# Reading a minibinder's interface with a bacterial methyltransferase

Our target is a bacterial methyltransferase of the UbiE/COQ5 family: MLYRRIIFPRLLDLALSGEGMERYRRQLLAHVQGSVLEIGFGTGLNLSCYPEHIRKITGVDPNPGMGSLARRRIASSPIAVDWQVADAQKLPFPSQSFDSVVSTWTLCSIPNVAKALREIRRVLRAGGKLFFLEHGLSEDPQVQRWQNCLNPIQKVIADGCNLNRDMARLIQGAGFRFEQLERFYMPDQPRFIGYTYQGMALPAAEGNFQF

Our starting design is a 63-residue helical minibinder: MLTEEEEELYEELAEALEGNPEAAPAGSYLRSVLSYLMTNDPELRKKLRKAARAVIKKARELQ

In silico complex, binder last:
């Protein structure tokens, strides 16, 4: 209760706010267009990283404890933010509402991530894109074994975050195709937490999936 | 703040991780665990003890 609502949002903000992390956020967000939904809005660290033509964002996070830090950043941003507490597994928006959905270090923490990905697909307009920057399962079997081993502790201390999700397989399996997908170890992080999936995906026509 | 059982448990966890180069950088997790335990949240401490035991068991299987 106290940890999730008060302490964790502050620790998360500190952990994810470095200059190196901002570079990856800016690279990802440079291509965002149109009506934007950010899931896992958190404390609003992405706000300063959107390109200048983005003037409005809809933001959701299931943790109401994110709100105080987020409000501070929203108040000092030129971007108009429509922020609310919501669960990405059941988004409170009509189908085909957004041109862009942004997810940074969020899909790793959603219990039923397949359900959330289907909701993301539902709210995207035709030609709309999911922009993602997420940790997940490494390509190296030795690192994978340690990700699996350490995952129970990660889930407790990081409010449900998993180290071991194959994000590419999960996104593709939910009816997306990749326009861009990069996988790499984040610099200056241990390999078991720093393996990163970054890219852009869009709804696949007629459920067409690459394997 | 930690009970004697918890101190022994988390020392056992640290020992289980030290023997492997890929796991040894888990020091940041241990520091987070200690910070977390200082919140004195009984439900959360219980979850963490359970998770630590699961990790120790799995880490020994990886040796």
């Amino acid at each position: 209760m106290l940890y999730r609502r008060i302490i964790f949002p502050r620790l998360l903000d500190l952990a994810l706010s470095g200059e190196g992390m901002e570079r990856y956020r800016r690279q990802l967000l440079a291509h965002v267009q149109g009506s934007v939904l950010e899931i896992g809005f958190g404390t609003g660290l992405n706000l300063s990283c959107y390109p200048e033509h983005i003037r409005k964002i809809t933001g959701v996070d299931p943790n109401p404890g994110m709100g105080s830090l987020a409000r501070r950043r929203i108040a000092s941003s030129p971007i108009a933010v429509d922020w609310q507490v919501a669960d990405a597994q059941k988004l409170p928006f009509p189908s085909q509402s957004f041109d862009s959905v942004v997810s940074t270090w969020t899909l790793c923490s959603i219990p039923n991530v397949a359900k959330a990905l289907r909701e993301i697909r539902r709210v995207l307009r035709a030609g709309g894109k999911l922009f993602f920057l997420e940790h997940g399962l490494s390509e190296d079997p030795q690192v994978q074994r340690w990700q699996n081993c350490l995952n129970p502790i990660q889930k407790v201390i990081a409010d449900g975050c998993n180290l071991n999700r194959d994000m590419a397989r999960l996104i593709q399996g939910a009816g997306f195709r990749f326009e861009q997908l990069e996988r790499f170890y984040m610099p200056d992080q241990p390999r078991f937490i720093g393996y990163t999936y970054q890219g852009m995906a869009l709804p696949a026509a007629e459920g067409n999936f690459q394997f | 703040m930690l009970t004697e059982e918890e101190e022994e448990l988390y020392e056992e966890l640290a020992e289980a991780l030290e023997g492997n180069p890929e796991a040894a950088p888990a020091g940041s997790y241990l520091r987070s665990v200690l910070s977390y335990l200082m919140t004195n949240d009984p439900e959360l401490r219980k979850k963490l003890r359970k998770a630590a035991r699961a990790v120790i068991k799995k880490a020994r299987e990886l040796q």

The site is largely hydrophobic. A helical stretch of the target presents Trp146, Cys149, Leu150, Pro152, Ile153, Val156 and Ile157, joined by Tyr3 and Ile7 near the N-terminus and a loop carrying Pro190, Arg191 and Phe192.

Every structure and binding effect here is computed, not measured. Each mutant is built on the best design so far, the baseline, and replaces it only by outperforming it.

## L17M

Does L17M loosen the binder's hold? Yes, the predicted hold weakens.

In the binder's first helix, Leu17 rests against target Trp146 and Leu150. Methionine keeps both and reaches Phe192, but binder Glu22 loses its salt bridge to target Arg191, and binder Pro25 and Val55 lose some packing. Those losses may outweigh the extra reach.

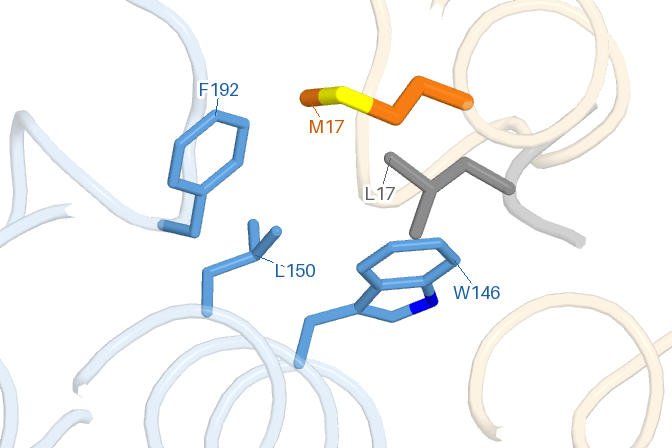
L17M, with the old side chain gray, the new one orange, and target Trp146, Leu150 and Phe192 blue. Dashes in these pictures mark polar contacts in a single prediction; some don't hold up in repeat predictions, and the text doesn't count them.

## A54E

After A54E, is binding more or less avid? More avid, the prediction says.

Ala54, in the binder's third helix, only grazes target Pro152. The longer glutamate settles against that ring, so its methylene groups may matter more than its charge. A54E joins the baseline.

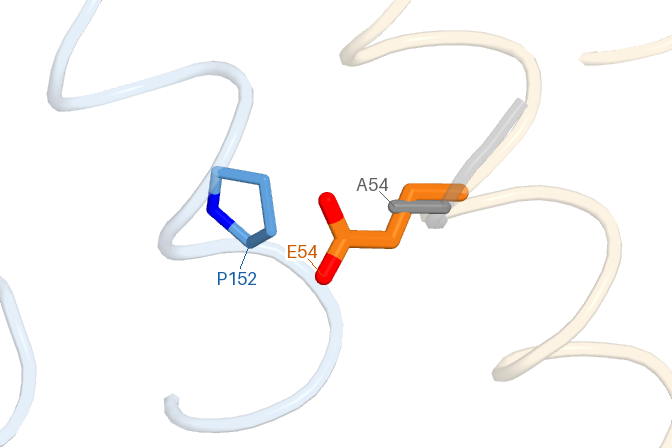
A54E beside target Pro152.

## L44N

Suppose we order L44N: should it bind better or worse than the baseline? Far worse, by prediction.

Leu44, in the binder's third helix, leans on target Tyr3, whereas asparagine merely brushes Tyr3 and Val156. Binder Ala26 and Val33 also lose contacts. A short polar amide is probably a poor cover for this aromatic ring.

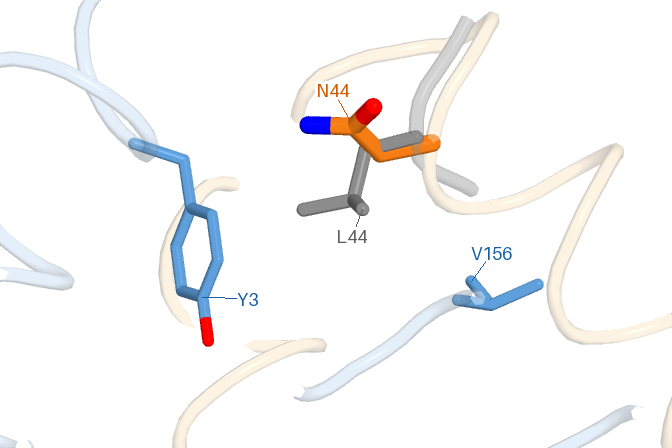
L44N with target Tyr3 and Val156.

## A23K/Y29R/L30V/A51I

Does A23K/Y29R/L30V/A51I make the binder stick better? No, predicted binding falls steeply.

In the binder's second helix, positions 23, 29 and 30 let go of target Trp146, Phe192 and Ile153, respectively, and the binder shifts. Its Ile51 keeps alanine's partners, target Pro152 and Ile153. Placing charges against hydrophobic surface may hurt, but we cannot blame any one mutation.

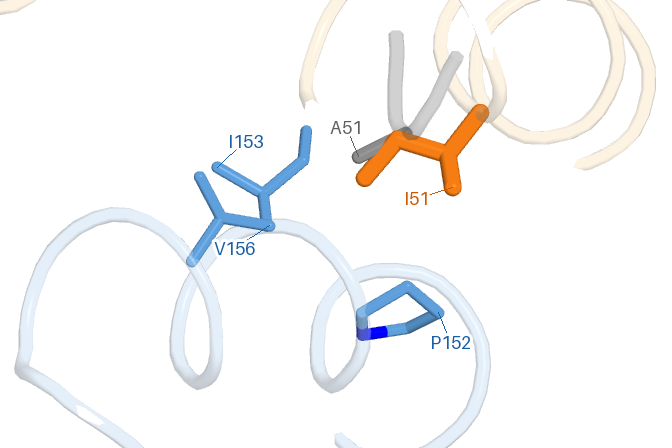
A51I with target Pro152, Ile153 and Val156.

## L13E/A23I/V55F/L62W

Would L13E/A23I/V55F/L62W be a gain or a loss? A large predicted loss.

In the baseline, all four binder residues meet the target's helical stretch between Arg145 and Ile153. The mutant cannot be placed reliably, so its contacts are unknown. A charge beside target Ile153 and crowding by three larger side chains are both plausible causes.

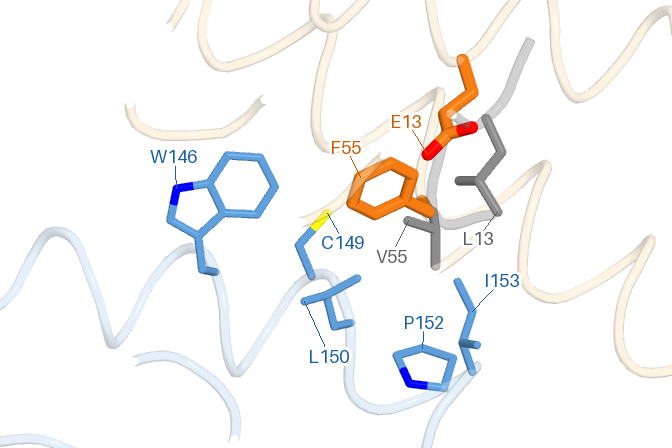
V55F and L13E with target Trp146, Cys149, Leu150, Pro152 and Ile153.

## E22L/L37V/T39E/L44K

Does E22L/L37V/T39E/L44K weaken the grip? No, the modelled grip is about the same, and the baseline stays.

Binder position 22 gives up target Trp146 and the Arg191 salt bridge, while binder Val37 and Glu39 find no lasting partner. With the binder repositioned, its Lys44 leaves target Tyr3 for Val156 and a salt bridge to Asp159. Gains and losses may cancel.

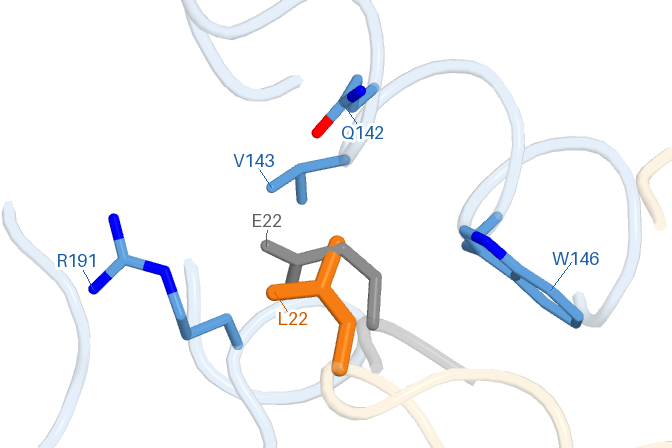
E22L with target Gln142, Val143, Trp146 and Arg191.

## L30H

With L30H, does the binder attach more or less avidly? Less avidly, as computed.

At this position in the binder's second helix, leucine and histidine both lie against target Ile153, so the contacts do not explain the drop. Perhaps a polar ring suits that aliphatic partner less well.

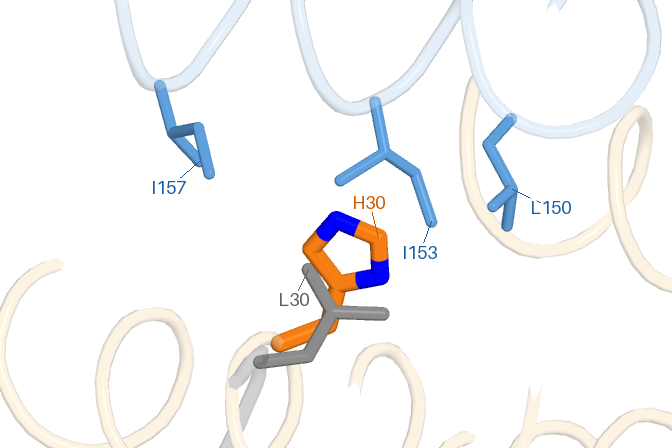
L30H with target Leu150, Ile153 and Ile157.

## A26T

If we make A26T, do we expect better or worse binding? Worse; predicted binding drops.

Ala26, in the binder's second helix, fits against target Leu150 and Phe192. Threonine retains only Phe192, and binder Glu22, Pro25 and Val33 lose contacts too. The space seems too tight for a branched side chain.

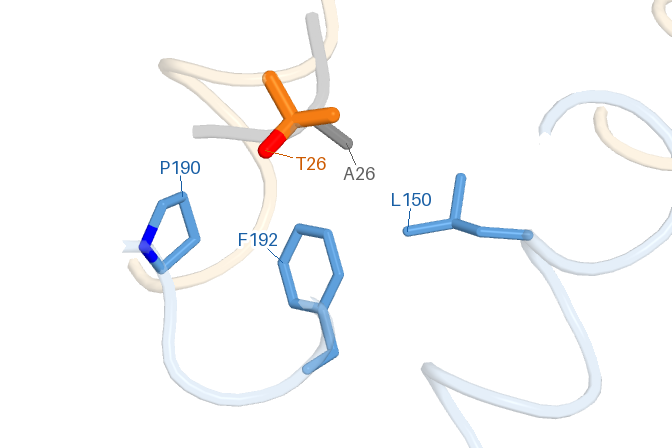
A26T with target Leu150, Pro190 and Phe192.

## L37V

Does L37V on its own help the binder stick? Yes, predicted binding improves.

Leu37, in the binder's second helix, touches target Tyr3 and Ile157; the shorter valine keeps just Tyr3 here. The contacts offer no clear reason for the improvement. L37V joins A54E in the baseline.

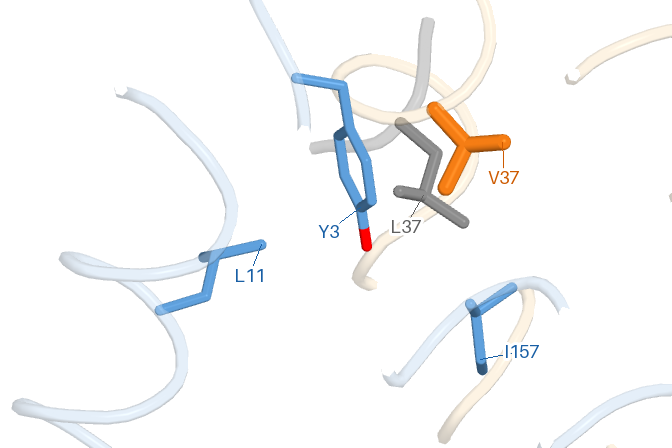
L37V with target Tyr3, Leu11 and Ile157.

## L17F/V37L/E54A/L62N

Is L17F/V37L/E54A/L62N a gain or a loss? A heavy loss, by prediction.

Both accepted mutations are undone, and the binder moves. Its Phe17 adds target Trp146, but where its Leu62 covers target Arg145, Trp146 and Cys149, asparagine hardly reaches Arg145. Losing that hydrophobic cover probably contributes, though we cannot separate the four effects.

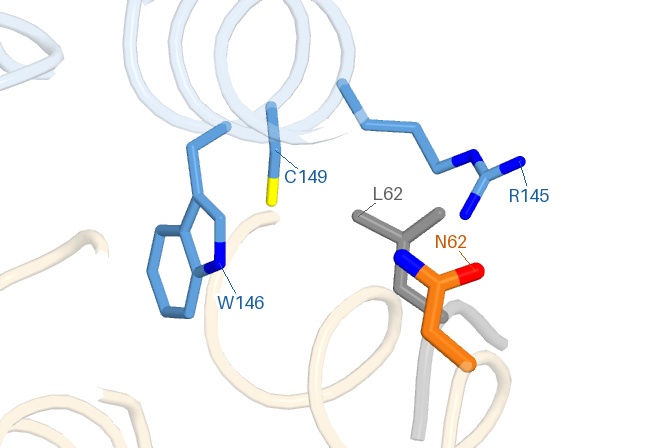
L62N with target Arg145, Trp146 and Cys149.

## V33Q

Does V33Q reduce the hold on the target? Yes, the computed hold is reduced.

Val33, in the binder's second helix, skims target Leu11 and Ile157. Glutamine makes fuller contact with Ile157 but brings a polar amide to a greasy patch, and binder Glu22 ends up near the like charge of target Asp140. Either could be costly.

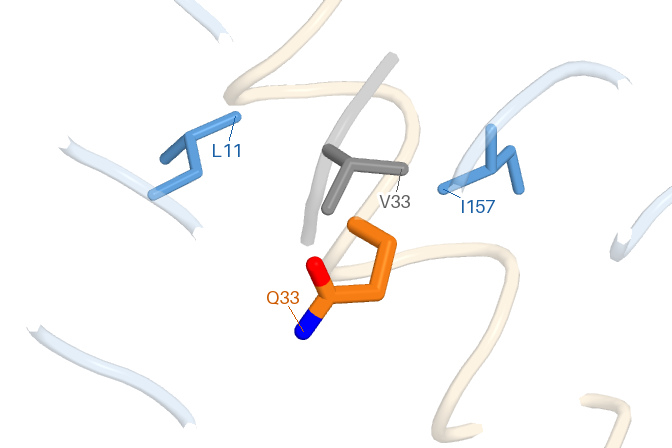
V33Q with target Leu11 and Ile157.

## E22L/V33M/P42E/K58E

Is binding more or less avid after E22L/V33M/P42E/K58E? More avid, according to the prediction.

In a binder loop, Leu22 trades the salt bridge to target Arg191 for packing against Gln142 and Val143, while keeping Trp146. Binder Met33 touches the target only lightly, Glu42 has no stable contact, and Glu58 stays on target Cys149. Binder Leu30 regains target Ile153, though binder Asn20 loses its hydrogen bond to target Trp146 and binder Glu54 leaves target Pro152.

Nonpolar packing at position 22 may help, but no mutation is tested alone. All four enter the baseline.

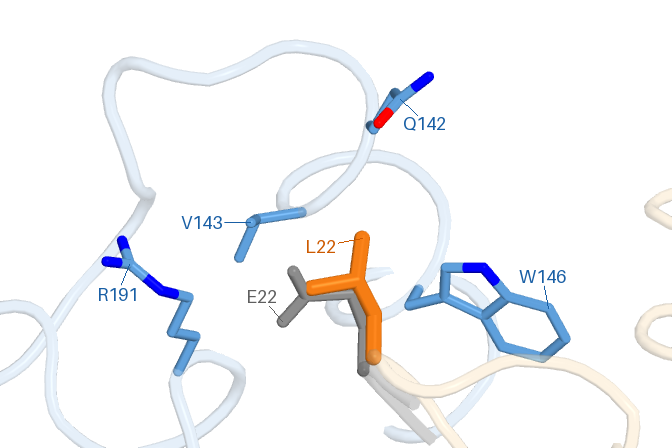
E22L with target Gln142, Val143, Trp146 and Arg191.

## L44K

Would L44K, ordered alone, bind better or worse than this baseline? Much worse, as modelled.

Binder position 44 loses target Tyr3, and its new positive charge sits near target Arg4. The earlier mutant that tolerates this lysine sits differently and pairs it with target Asp159, which may explain the contrast.

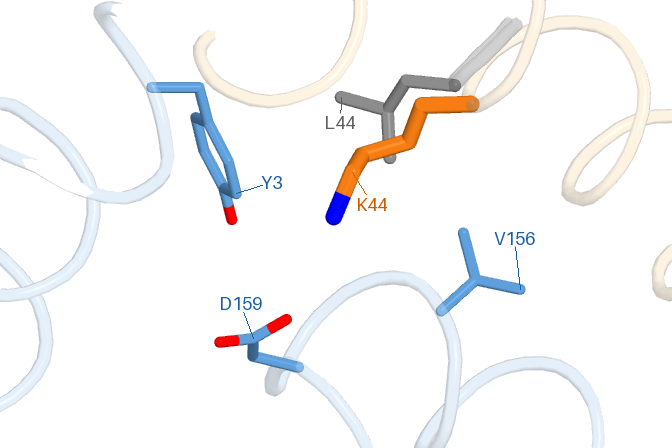
L44K with target Tyr3, Val156 and Asp159.

## N20S/A23V/Y36F/L44K

Does N20S/A23V/Y36F/L44K make for a stickier binder? No, predicted binding is far worse.

Binder Ser20 keeps target Trp146, but binder Val23 leaves it for target Phe192. Binder position 36 swaps target Ile7 and Leu11 for Tyr3, Val156 and Ile157, while binder Lys44 scarcely reaches the target. Given its result alone, L44K is a likely contributor.

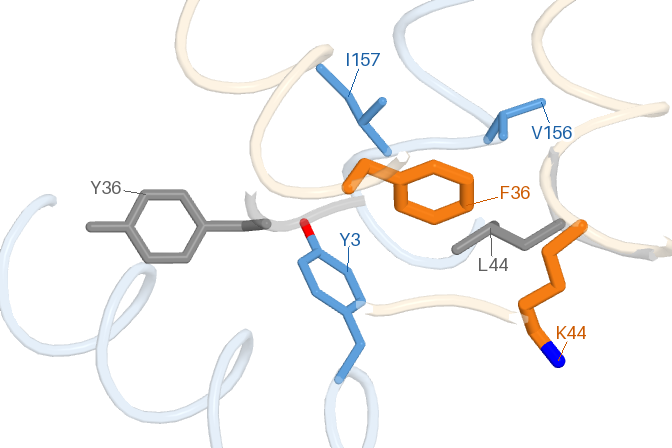
Y36F and L44K with target Tyr3, Val156 and Ile157, the old binder overlaid on the new pose.

## A26V

Does A26V bring a gain or a loss? A large computed loss.

Like threonine, valine keeps target Phe192 but loses Leu150, and binder Pro25 again parts from target Pro190. Since polar and nonpolar replacements both do worse, size or branching is the likelier problem.

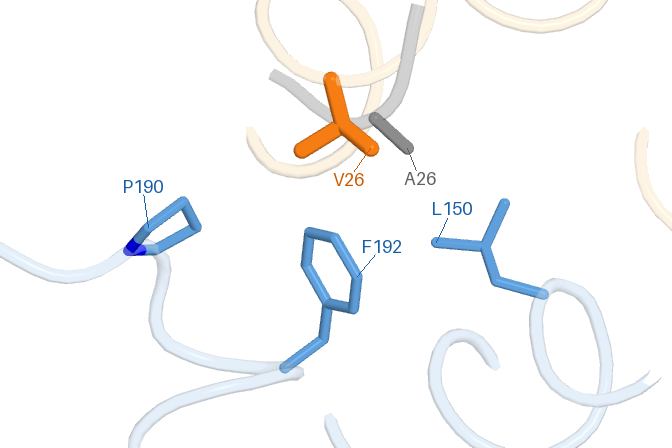
A26V with target Leu150, Pro190 and Phe192.

## L34V

Does L34V loosen the hold? Yes, the predicted hold is far weaker.

Neither side chain at binder position 34 makes lasting contact with the target, so the contacts leave this unexplained. Valine, smaller and less suited to helices, may unsettle the binder's second helix or its internal packing.

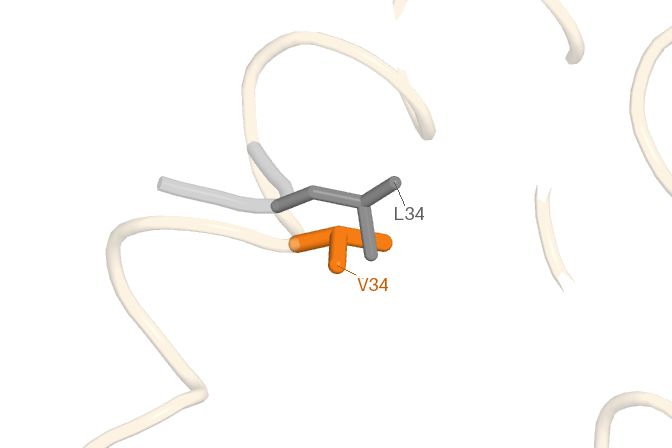
L34V, with no target residue near enough to draw.

## The final design

The best design carries E22L/V33M/L37V/P42E/A54E/K58E and is predicted, with a confidently modelled interface, to bind far better than the start.

Its sequence is: MLTEEEEELYEELAEALEGNPLAAPAGSYLRSMLSYVMTNDEELRKKLRKAAREVIKEARELQ

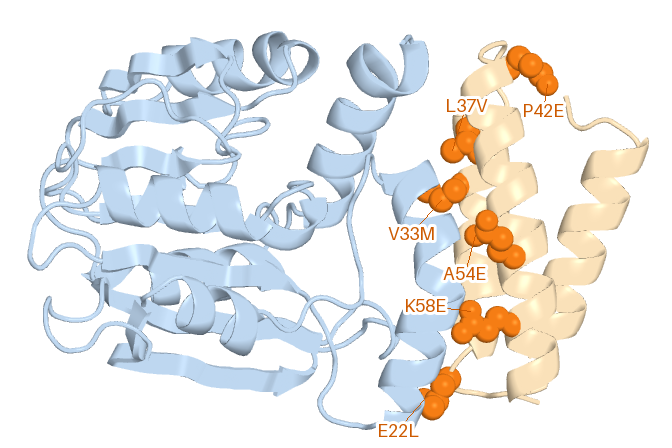
The final complex, target pale blue and binder pale orange, with side chains that differ from the start as orange spheres.

## What does this target want?

The predictions favor broad hydrophobic cover. Binder Leu17, Leu22, Ala23, Ala59 and Leu62 surround target Trp146, while binder Leu13, Leu30, Ala51 and Val55 meet target Ile153. Binder Val37 and Leu44 cover target Tyr3. Binder Tyr29 lies against target Ile157 and Phe192 and hydrogen-bonds to Gln154.

Single mutations give the clearest guidance. On the binder, they favor a small alanine at 26, leucine at 17, 30 and 44, valine at 37 and glutamate at 54. They also favor leucine at 34, although it lies off the interface.

The predictions argue against branching at binder position 26 and against polar side chains at 30, 33 and 44, with lysine at 44 tolerated only in a mutant that gives it an acidic partner. They also caution against chasing contacts: Met17 gains one and fares worse, while Val37 initially gives one up and fares better.